# Nanobody replacements against a bacterial KTSC domain-containing protein

The target is a bacterial KTSC domain-containing protein: MRFEDVYFSKEDRYSIGLETDSGRYYISIPVSNGLVDYEEYYAIDTEQYKLFLGNKSAAIPFVEACRRHEHDDLLIQKPGTNRGTPV

The starting nanobody, numbered sequentially along its chain, is: QVQLVESGGGMVQPGGSLRLSCAASGFTFSDSFMSWVRRAPGKGPEWVSTITSERSTPYYADSVKGRFTISRDNAKNTLYLQMNSLKPEDTALYYCARLDVTRPNEGDYDHWGQGTQVTVSS

The predicted pose of the binder on its target:
Amino acid sequence: MRFEDVYFSKEDRYSIGLETDSGRYYISIPVSNGLVDYEEYYAIDTEQYKLFLGNKSAAIPFVEACRRHEHDDLLIQKPGTNRGTPV
Amino acid sequence: QVQLVESGGGMVQPGGSLRLSCAASGFTFSDSFMSWVRRAPGKGPEWVSTITSERSTPYYADSVKGRFTISRDNAKNTLYLQMNSLKPEDTALYYCARLDVTRPNEGDYDHWGQGTQVTVSS
């Protein structure tokens, strides 16, 4: 897997990009489990990709839902037993 | 030329309802993501809602979710906003806007209407 960010929001702590091996678009958020910091990648479709790049305000509710684990079915990489929490 | 004309604003009491319309011309409406943006007195623009083109998927700001419904009629080139349970905080000039999805990382509206005034007061 090769995750390549197209956009990074420092203020709201999320990225938007493309997983280049599969061609899937994503939103990612940083998480930490106290030992390592890493990204959780959520698959989004083409309409969502265009929307969230074109309107950052529309991305925020989706990002916050990811932080509440409300989009776990969209995770490109399934969490392990020591899953981090959003940072 | 691209033209967006809002209508349906007015004065209403708290708890009331209004339905806004936006008549579009001069572009392929069905291919465009369309948004409602509002400007309250003394404040900058605030995104309210967007509806996508192909799937017509609605998205809402948290402040209006559950109270407002965005919709579109592609046969009539018309965008709608049904506003229920209106609050004084919803008082604003409401704009219909076309979202520019062709320029990554720039997130902006390339065309705006003139706005329609919504006033919610006792």
């Amino acid at each position: 897997m090769r995750f390549e960010d197209v956009y990074f929001s420092k203020e709201d702590r999320y990225s938007i990009g493309l997983e280049t091996d599969s061609g899937r678009y994503y939103i990612s958020i940083p998480v930490s489990n106290g030992l390592v910091d890493y990204e959780e990648y959520y698959a989004i479709d083409t309409e969502q990709y265009k929307l969230f790049l074109g309107n950052k305000s529309a991305a925020i509710p989706f990002v916050e839902a990811c932080r509440r684990h409300e989009h776990d079915d969209l995770l490109i990489q399934k969490p392990g037993t020591n899953r981090g929490t959003p940072v | 030329q691209v033209q967006l004309v809002e209508s349906g604003g007015g004065m209403v009491q708290p708890g009331g309802s209004l339905r806004l319309s936006c008549a579009a011309s001069g572009f392929t409406f069905s291919d465009s993501f369309m948004s409602w943006v509002r400007r309250a007195p003394g404040k900058g623009p605030e995104w309210v809602s967007t509806i996508t083109s192909e799937r017509s998927t609605p998205y809402y700001a948290d402040s209006v979710k559950g109270r407002f419904t965005i919709s579109r009629d592609n046969a009539k080139n018309t965008l709608y906003l049904q506003m229920n349970s209106l609050k004084p905080e919803d008082t604003a000039l409401y704009y219909c806007a076309r979202l520019d999805v062709t320029r990554p990382n720039e997130g902006d509206y390339d065309h705006w209407g003139q706005g329609t005034q919504v006033t919610v007061s006792s």

All structures and binding outcomes described here are computed, and none has been measured.

## Trial 1: E106G

E106G leaves predicted binding essentially unchanged. Glu106, in the binder's CDR3, has no steady partner, while glycine forms a backbone-to-backbone hydrogen bond with target Leu53. The glutamate seems dispensable here, but the new bond brings no evident advantage. The starting design remains the incumbent, the best design so far.

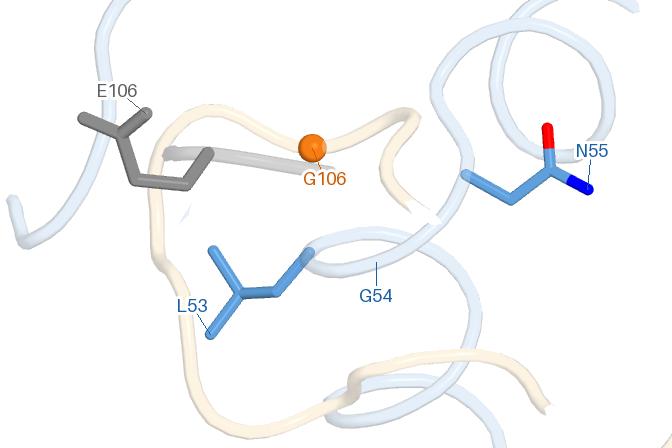
E106G near target Leu53, Gly54 and Asn55, with the old side chain gray, the new residue orange and target residues blue. Throughout, dashed lines are the polar contacts of just the one model drawn; the text follows the consensus of the predictions, so the two can differ.

## Trial 2: S53I and V101D

Together, S53I and V101D are predicted to impair binding. Ser53 in CDR2 only grazes target Glu47, whereas Val101 in CDR3 rests against target Lys50. The variant cannot be placed reliably, so its contacts are unknown. Aspartate may suit the lysine's hydrocarbon stem less well than valine does, but either replacement could be responsible. Neither is kept.

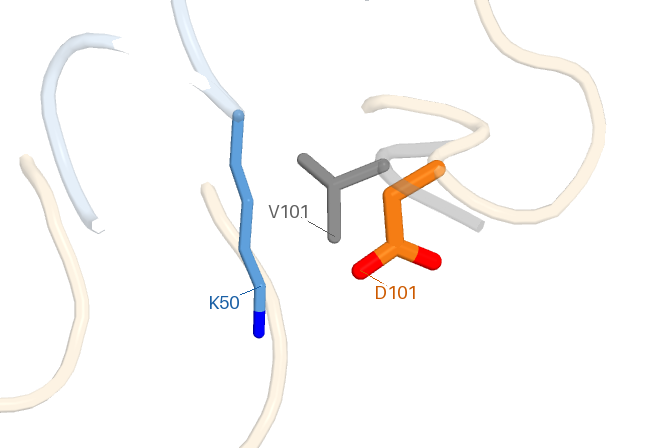
V101D beside target Lys50.

## Trial 3: T50R and D100E

With T50R and D100E, predicted binding is greatly reduced, and the incumbent stands. Thr50 in CDR2 lies against target Leu51, while Asp100 in CDR3 hardly reaches target Gly54. No dependable arrangement emerges for the variant. A long, charged arginine plausibly fits poorly where a small threonine meets a leucine, although its effect is not isolated.

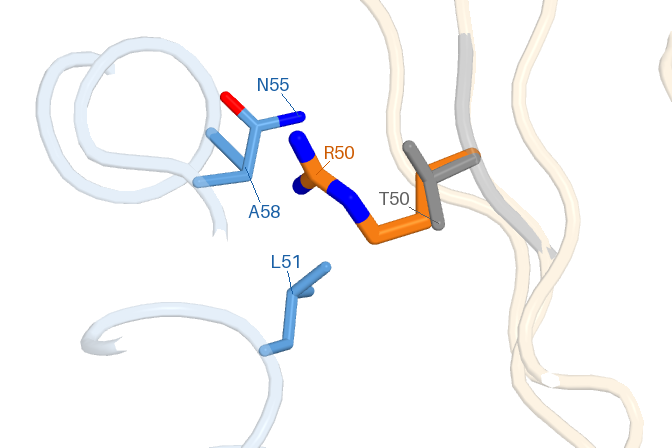
T50R laid onto the incumbent's pose, near target Leu51, Asn55 and Ala58.

## Trial 4: N105G and D108N

The modelled interface improves with N105G and D108N, both in CDR3. Asn105 leans on target Tyr7; glycine instead makes backbone hydrogen bonds with the main chain of target Leu53 and Lys56. Where Asp108 only brushes target Gly54, Asn108 bonds to it backbone to backbone, as does binder Gly107. Binder Glu106 also gains a salt bridge to target Lys56.

In exchange, binder Leu99 and Tyr109 lose their respective contacts with target Gly54 and Asn55. Glycine's flexibility may let the loop follow the target backbone more closely, but the credit belongs to the pair. Both enter the incumbent.

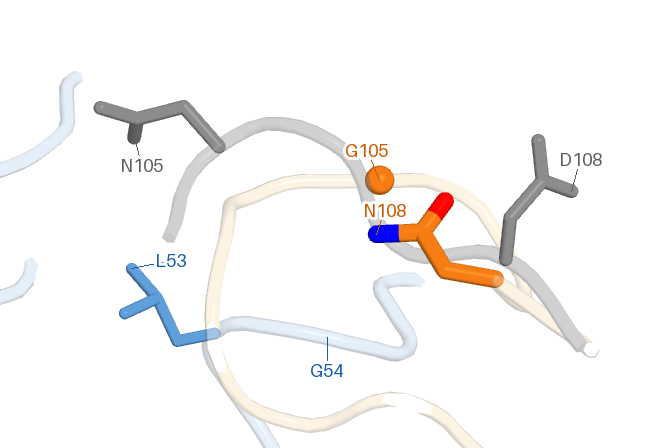
N105G and D108N alongside target Leu53 and Gly54.

## Trial 5: G105L

G105L is predicted to be harmful. Leucine keeps the backbone bond to target Leu53 but loses that to target Lys56, and binder Gly107 releases target Gly54. Glycine can adopt backbone angles that other residues find costly, which may be what this stretch of CDR3 needs. Gly105 stays.

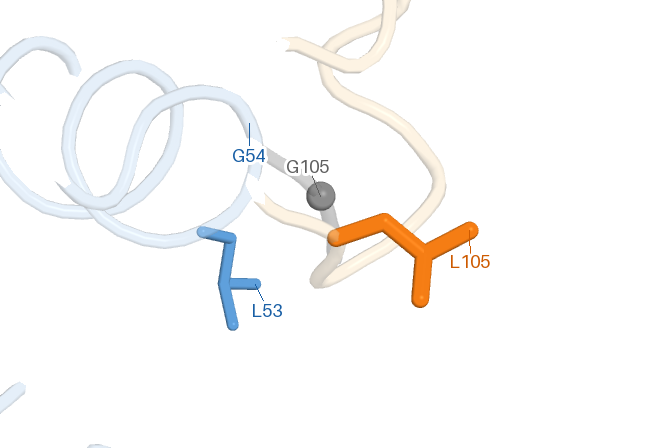
G105L near target Leu53 and Gly54.

## Trial 6: F33L and R103T

Predicted binding is reduced by F33L with R103T, so both are dropped. Phe33 in CDR1 spans target Glu47, Lys50 and Leu51, and leucine no longer reaches the glutamate. CDR3 position 103 stays at the fringe of the interface with either residue. Loss of the broad aromatic ring is therefore the likelier cause, despite new contacts from binder Ser53 and Leu99.

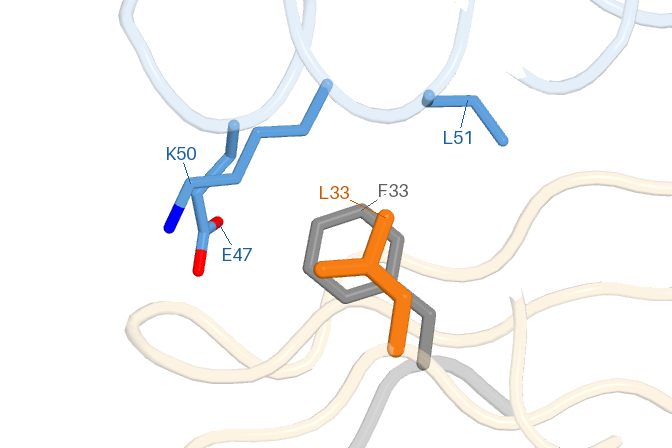
F33L facing target Glu47, Lys50 and Leu51.

## Trial 7: V101F and P104I

The modelled interface deteriorates sharply under V101F and P104I. In CDR3, Phe101 meets target Lys50 just as valine does. Pro104 contacts target Tyr7 and Leu53, while isoleucine retains only the tyrosine. Binder Leu99 and Tyr109 actually gain contacts, so the contact changes do not explain so large a decline. The incumbent is retained.

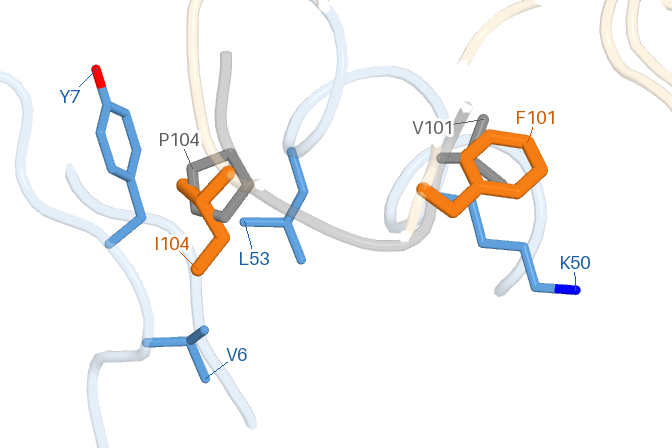
V101F and P104I with target Val6, Tyr7, Lys50 and Leu53.

## Trial 8: F33I and Y59I

F33I and Y59I are predicted to impair binding severely. Phe33 in CDR1 and Tyr59 in CDR2 both press against target Leu51, and the variant has no trustworthy placement. Isoleucine is hydrophobic too, so the result suggests that the reach or flat shape of at least one ring matters. Both aromatics stay.

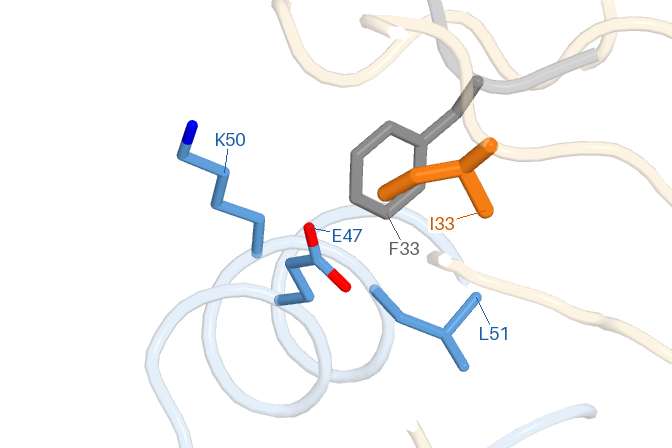
F33I beside target Glu47, Lys50 and Leu51.

## Trial 9: P104I and E106D

P104I with E106D is predicted to be harmless but no improvement, leaving the incumbent in place. This time Ile104 preserves proline's contacts with target Tyr7 and Leu53. The shorter Asp106 trades the salt bridge to target Lys56 for hydrogen bonds to that residue's backbone and to target Ser57. Binder Ser53 gains bonds to target Glu47, while binder Asn108 loses its bond to target Gly54.

Isoleucine's tolerance here casts suspicion on V101F in trial 7, although Asp106 could be masking a cost.

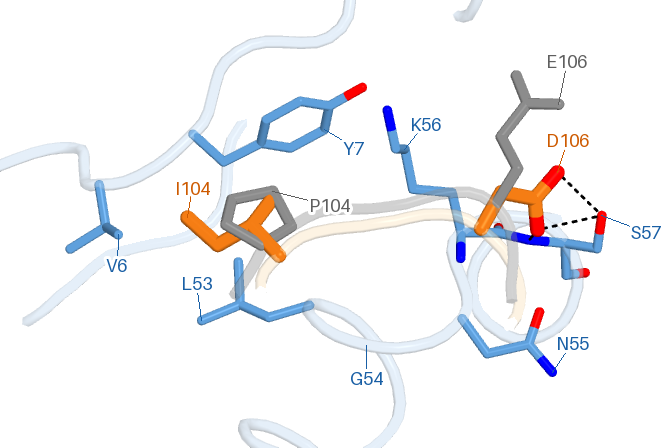
P104I and E106D near target Tyr7, Leu53, Lys56 and Ser57.

## Trial 10: T50L and R55T

Predicted binding falls steeply with T50L and R55T, and neither is adopted. In the incumbent's CDR2, Arg55 forms salt bridges with target Asp45 and Glu47, which a short, neutral threonine cannot reproduce. Leucine may also crowd the spot where Thr50 meets target Leu51. Both explanations are tentative because the variant's position on the target is uncertain.

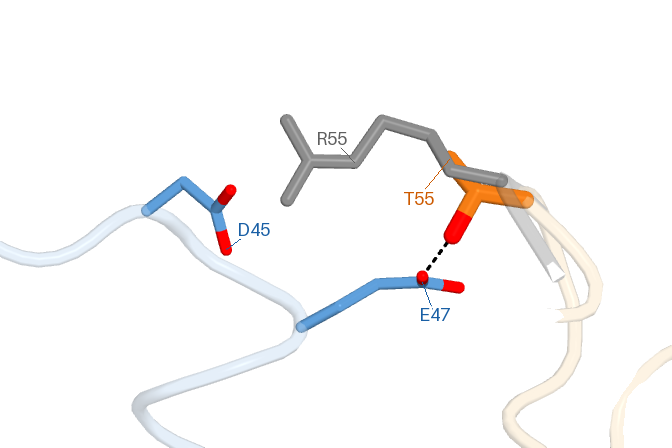
R55T opposite target Asp45 and Glu47.

## Trial 11: V101N

On its own, V101N is predicted to impair binding. Asparagine still touches target Lys50, and binder Leu99 gains contacts, so no lost contact accounts for the result. A polar amide is probably a poorer partner for the lysine's nonpolar stem. Along with the aspartate and phenylalanine variants, this suggests a preference for a compact hydrophobic residue, and Val101 remains.

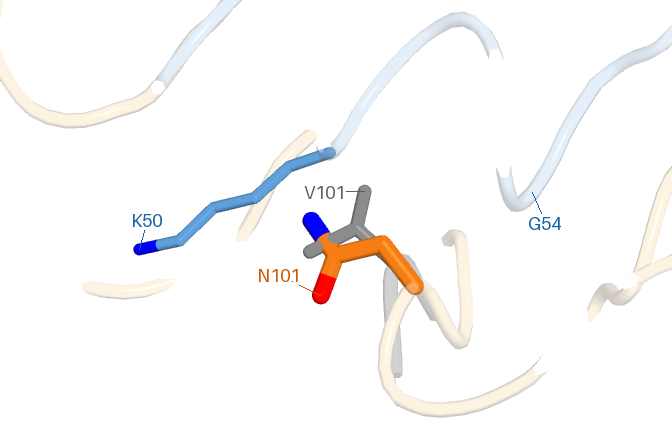
V101N near target Lys50 and Gly54.

## Trial 12: G107D

G107D is predicted to improve binding. Gly107 in CDR3 offers only a backbone bond to target Gly54. Aspartate instead hydrogen-bonds to target Asn55 and Ser57, and to the backbone of target Lys56 and Ser57. These last residues begin a helix, where exposed backbone NH groups typically welcome a carboxylate, which may explain the gain.

Binder Trp47 and Thr50 also acquire hydrogen bonds to target Asn55, and binder Thr57 to target Glu47. Target Lys56 loses its salt bridge with binder Glu106 and its bond with binder Gly105, apparently an affordable price. Asp107 joins the incumbent.

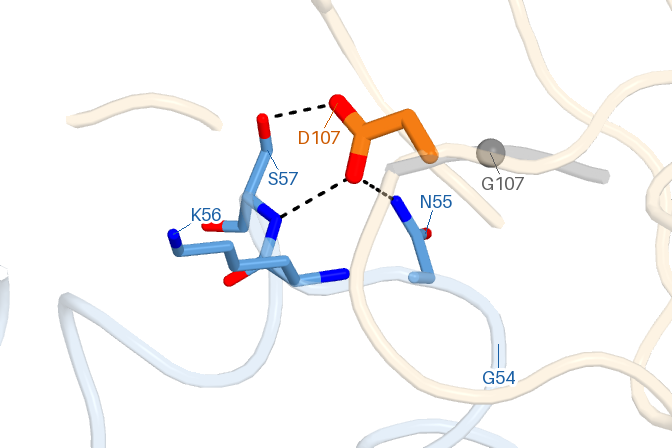
G107D with target Gly54, Asn55, Lys56 and Ser57.

## Trial 13: D107S

D107S makes the modelled interface deteriorate. Serine merely skims target Gly54 and reproduces none of aspartate's hydrogen bonds, and those just gained by binder Trp47, Thr50 and Thr57 disappear too. Polarity alone seems insufficient without the carboxylate's reach or charge. Asp107 is kept.

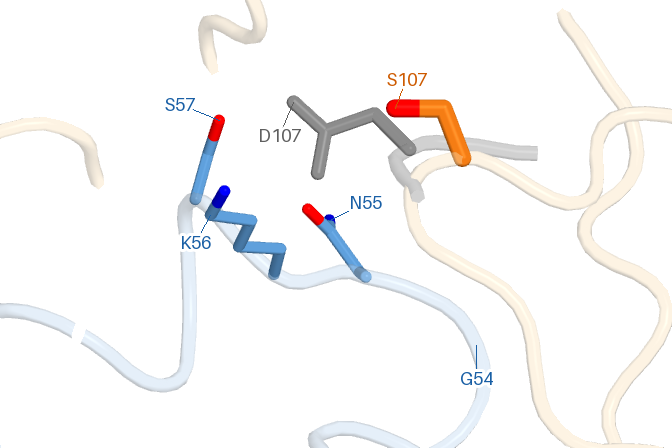
D107S beside target residues Gly54 through Ser57.

## Trial 14: G105N and D107G

Restoring two starting residues with G105N and D107G is predicted to be very harmful. Asn105 keeps the backbone bond to target Leu53 but lacks the one glycine now makes to target Tyr7. Gly107 gives up aspartate's network, and binder Trp47 and Thr50 lose their bonds to target Asn55. The salt bridge from binder Glu106 to target Lys56 returns without rescuing the variant, so the incumbent holds.

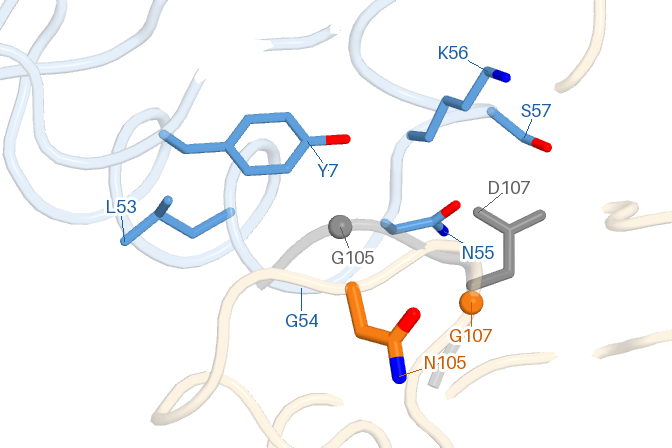
G105N and D107G near target Tyr7 and Leu53 through Ser57.

## Trial 15: F33W and R55K

F33W and R55K reduce predicted binding and are set aside. Trp33 covers target Glu47 and Leu51, as phenylalanine does, and adds target Lys50, though binder Val101 loses that contact. Binder Lys55 still touches target Glu47 but forms neither of arginine's salt bridges. Arginine's broad guanidinium group may matter beyond its charge, or the larger ring may disturb its neighbours.

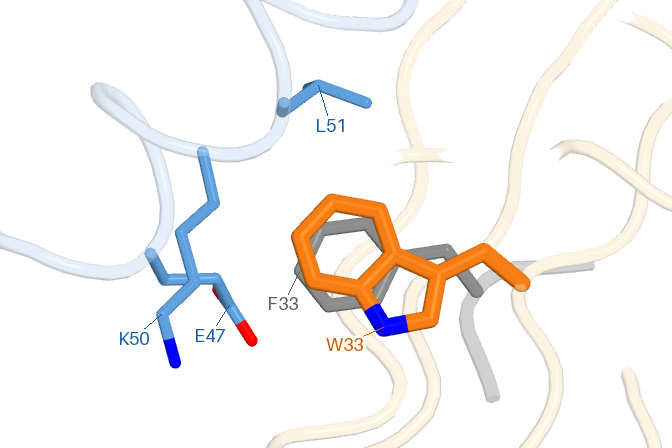
F33W against target Glu47, Lys50 and Leu51.

## Trial 16: S53G and E106G

The pairing of S53G and E106G is predicted to be helpful, and it becomes the incumbent. CDR2 position 53 remains marginal to target Glu47, and CDR3 position 106 keeps its backbone bond with target Lys56. Framework Trp47 settles against target Asn55, while binder Glu54, Tyr59 and Pro104 each lose contact somewhere.

These shifts do not readily explain the gain. E106G alone is neutral in trial 1, but the loop has since changed, so neither replacement can be singled out.

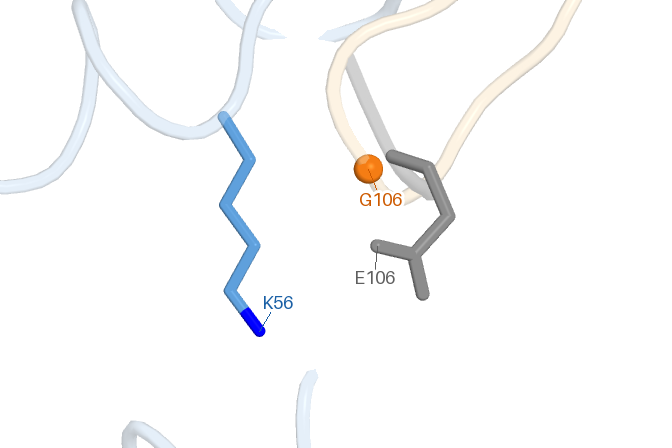
E106G next to target Lys56.

## Trial 17: G53K and P104L

With G53K and P104L, the modelled interface deteriorates. Binder Lys53 brings a positive charge close to target Lys50, a likely repulsion that glycine avoids. Leu104 contacts target Leu53 in place of proline's partner, target Tyr7. Binder Phe33 also parts from target Lys50, and binder Trp47 from target Asn55. Either replacement could contribute, and neither is carried forward.

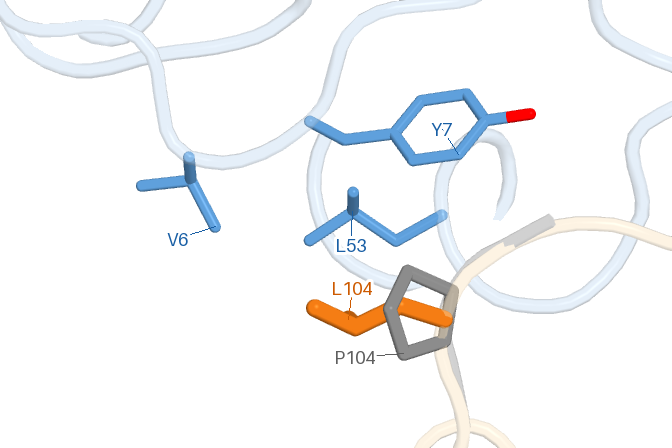
P104L among target Val6, Tyr7 and Leu53.

## Trial 18: S56K and G106Y

S56K plus G106Y is predicted to impair binding, so the incumbent is unchanged. Ser56 in CDR2 lightly brushes target Glu47, and lysine finds no lasting partner. Tyr106 preserves glycine's backbone bond to target Lys56, but its ring adds nothing. Binder Trp47 sits less closely against target Asn55, while binder Tyr59 regains target Phe52. These small differences leave the cause unclear.

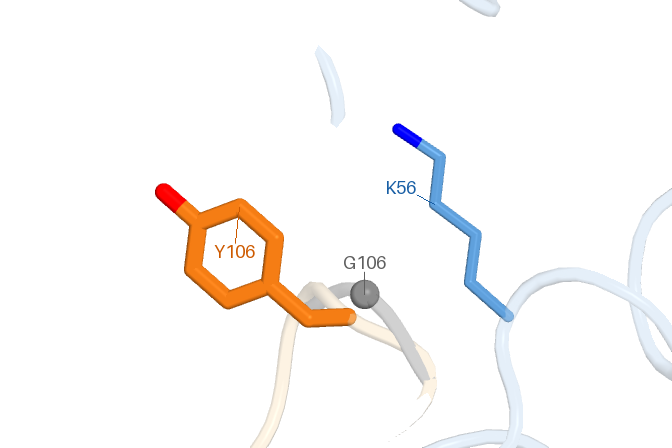
G106Y beside target Lys56.

## Trial 19: T52Y

Predicted binding is reduced by T52Y. Thr52 in CDR2 both touches and hydrogen-bonds to target Glu47, whereas tyrosine only touches it. Binder Arg55 also loses its salt bridges to target Asp45 and Glu47, and a new bond from binder Ser56 does not compensate. The bulky ring probably displaces the arginine. Thr52 stays.

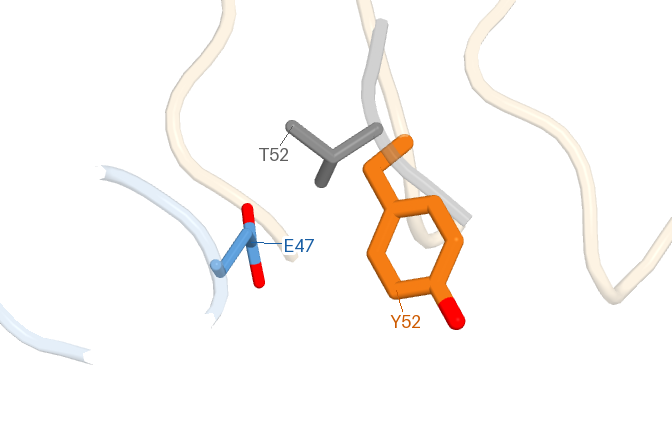
T52Y next to target Glu47.

## The final design and what the target wants

The best design overall comes from trial 16 and carries S53G, N105G, E106G, G107D and D108N: QVQLVESGGGMVQPGGSLRLSCAASGFTFSDSFMSWVRRAPGKGPEWVSTITGERSTPYYADSVKGRFTISRDNAKNTLYLQMNSLKPEDTALYYCARLDVTRPGGDNYDHWGQGTQVTVSS

Its predicted binding is greatly improved over the start, and its interface is modelled with confidence.

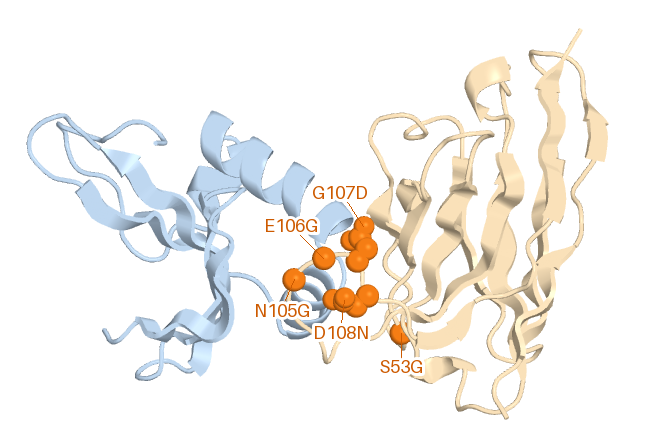
The final complex, with the target pale blue, the binder pale orange and side chains that differ from the start as orange spheres.

The predictions favor a CDR3 that follows the target backbone from Leu53 to Ser57. Binder Gly105, Gly106 and Asn108 supply main-chain hydrogen bonds, while Asp107 presents a carboxylate to the start of a target helix. Gly105 and Asp107 have the clearest support, since each is tested alone. Binder Trp47, Thr50 and Leu99 surround target Asn55, and binder Pro104 meets target Tyr7.

Around target Lys50 and Leu51, the favored binder residues are aromatic Phe33 and Tyr59, small Thr50 and compact, nonpolar Val101. Target Asp45 and Glu47 appear best served by binder Arg55, with binder Thr52 and Thr57 hydrogen-bonding to the glutamate.

The predictions argue against bulk at binder positions 52 and 105, a polar residue at 101 and loss of the carboxylate at 107. Paired replacements add more tentative warnings against enlarging binder position 50, placing a positive charge at 53, or exchanging Phe33, Arg55 or Tyr59.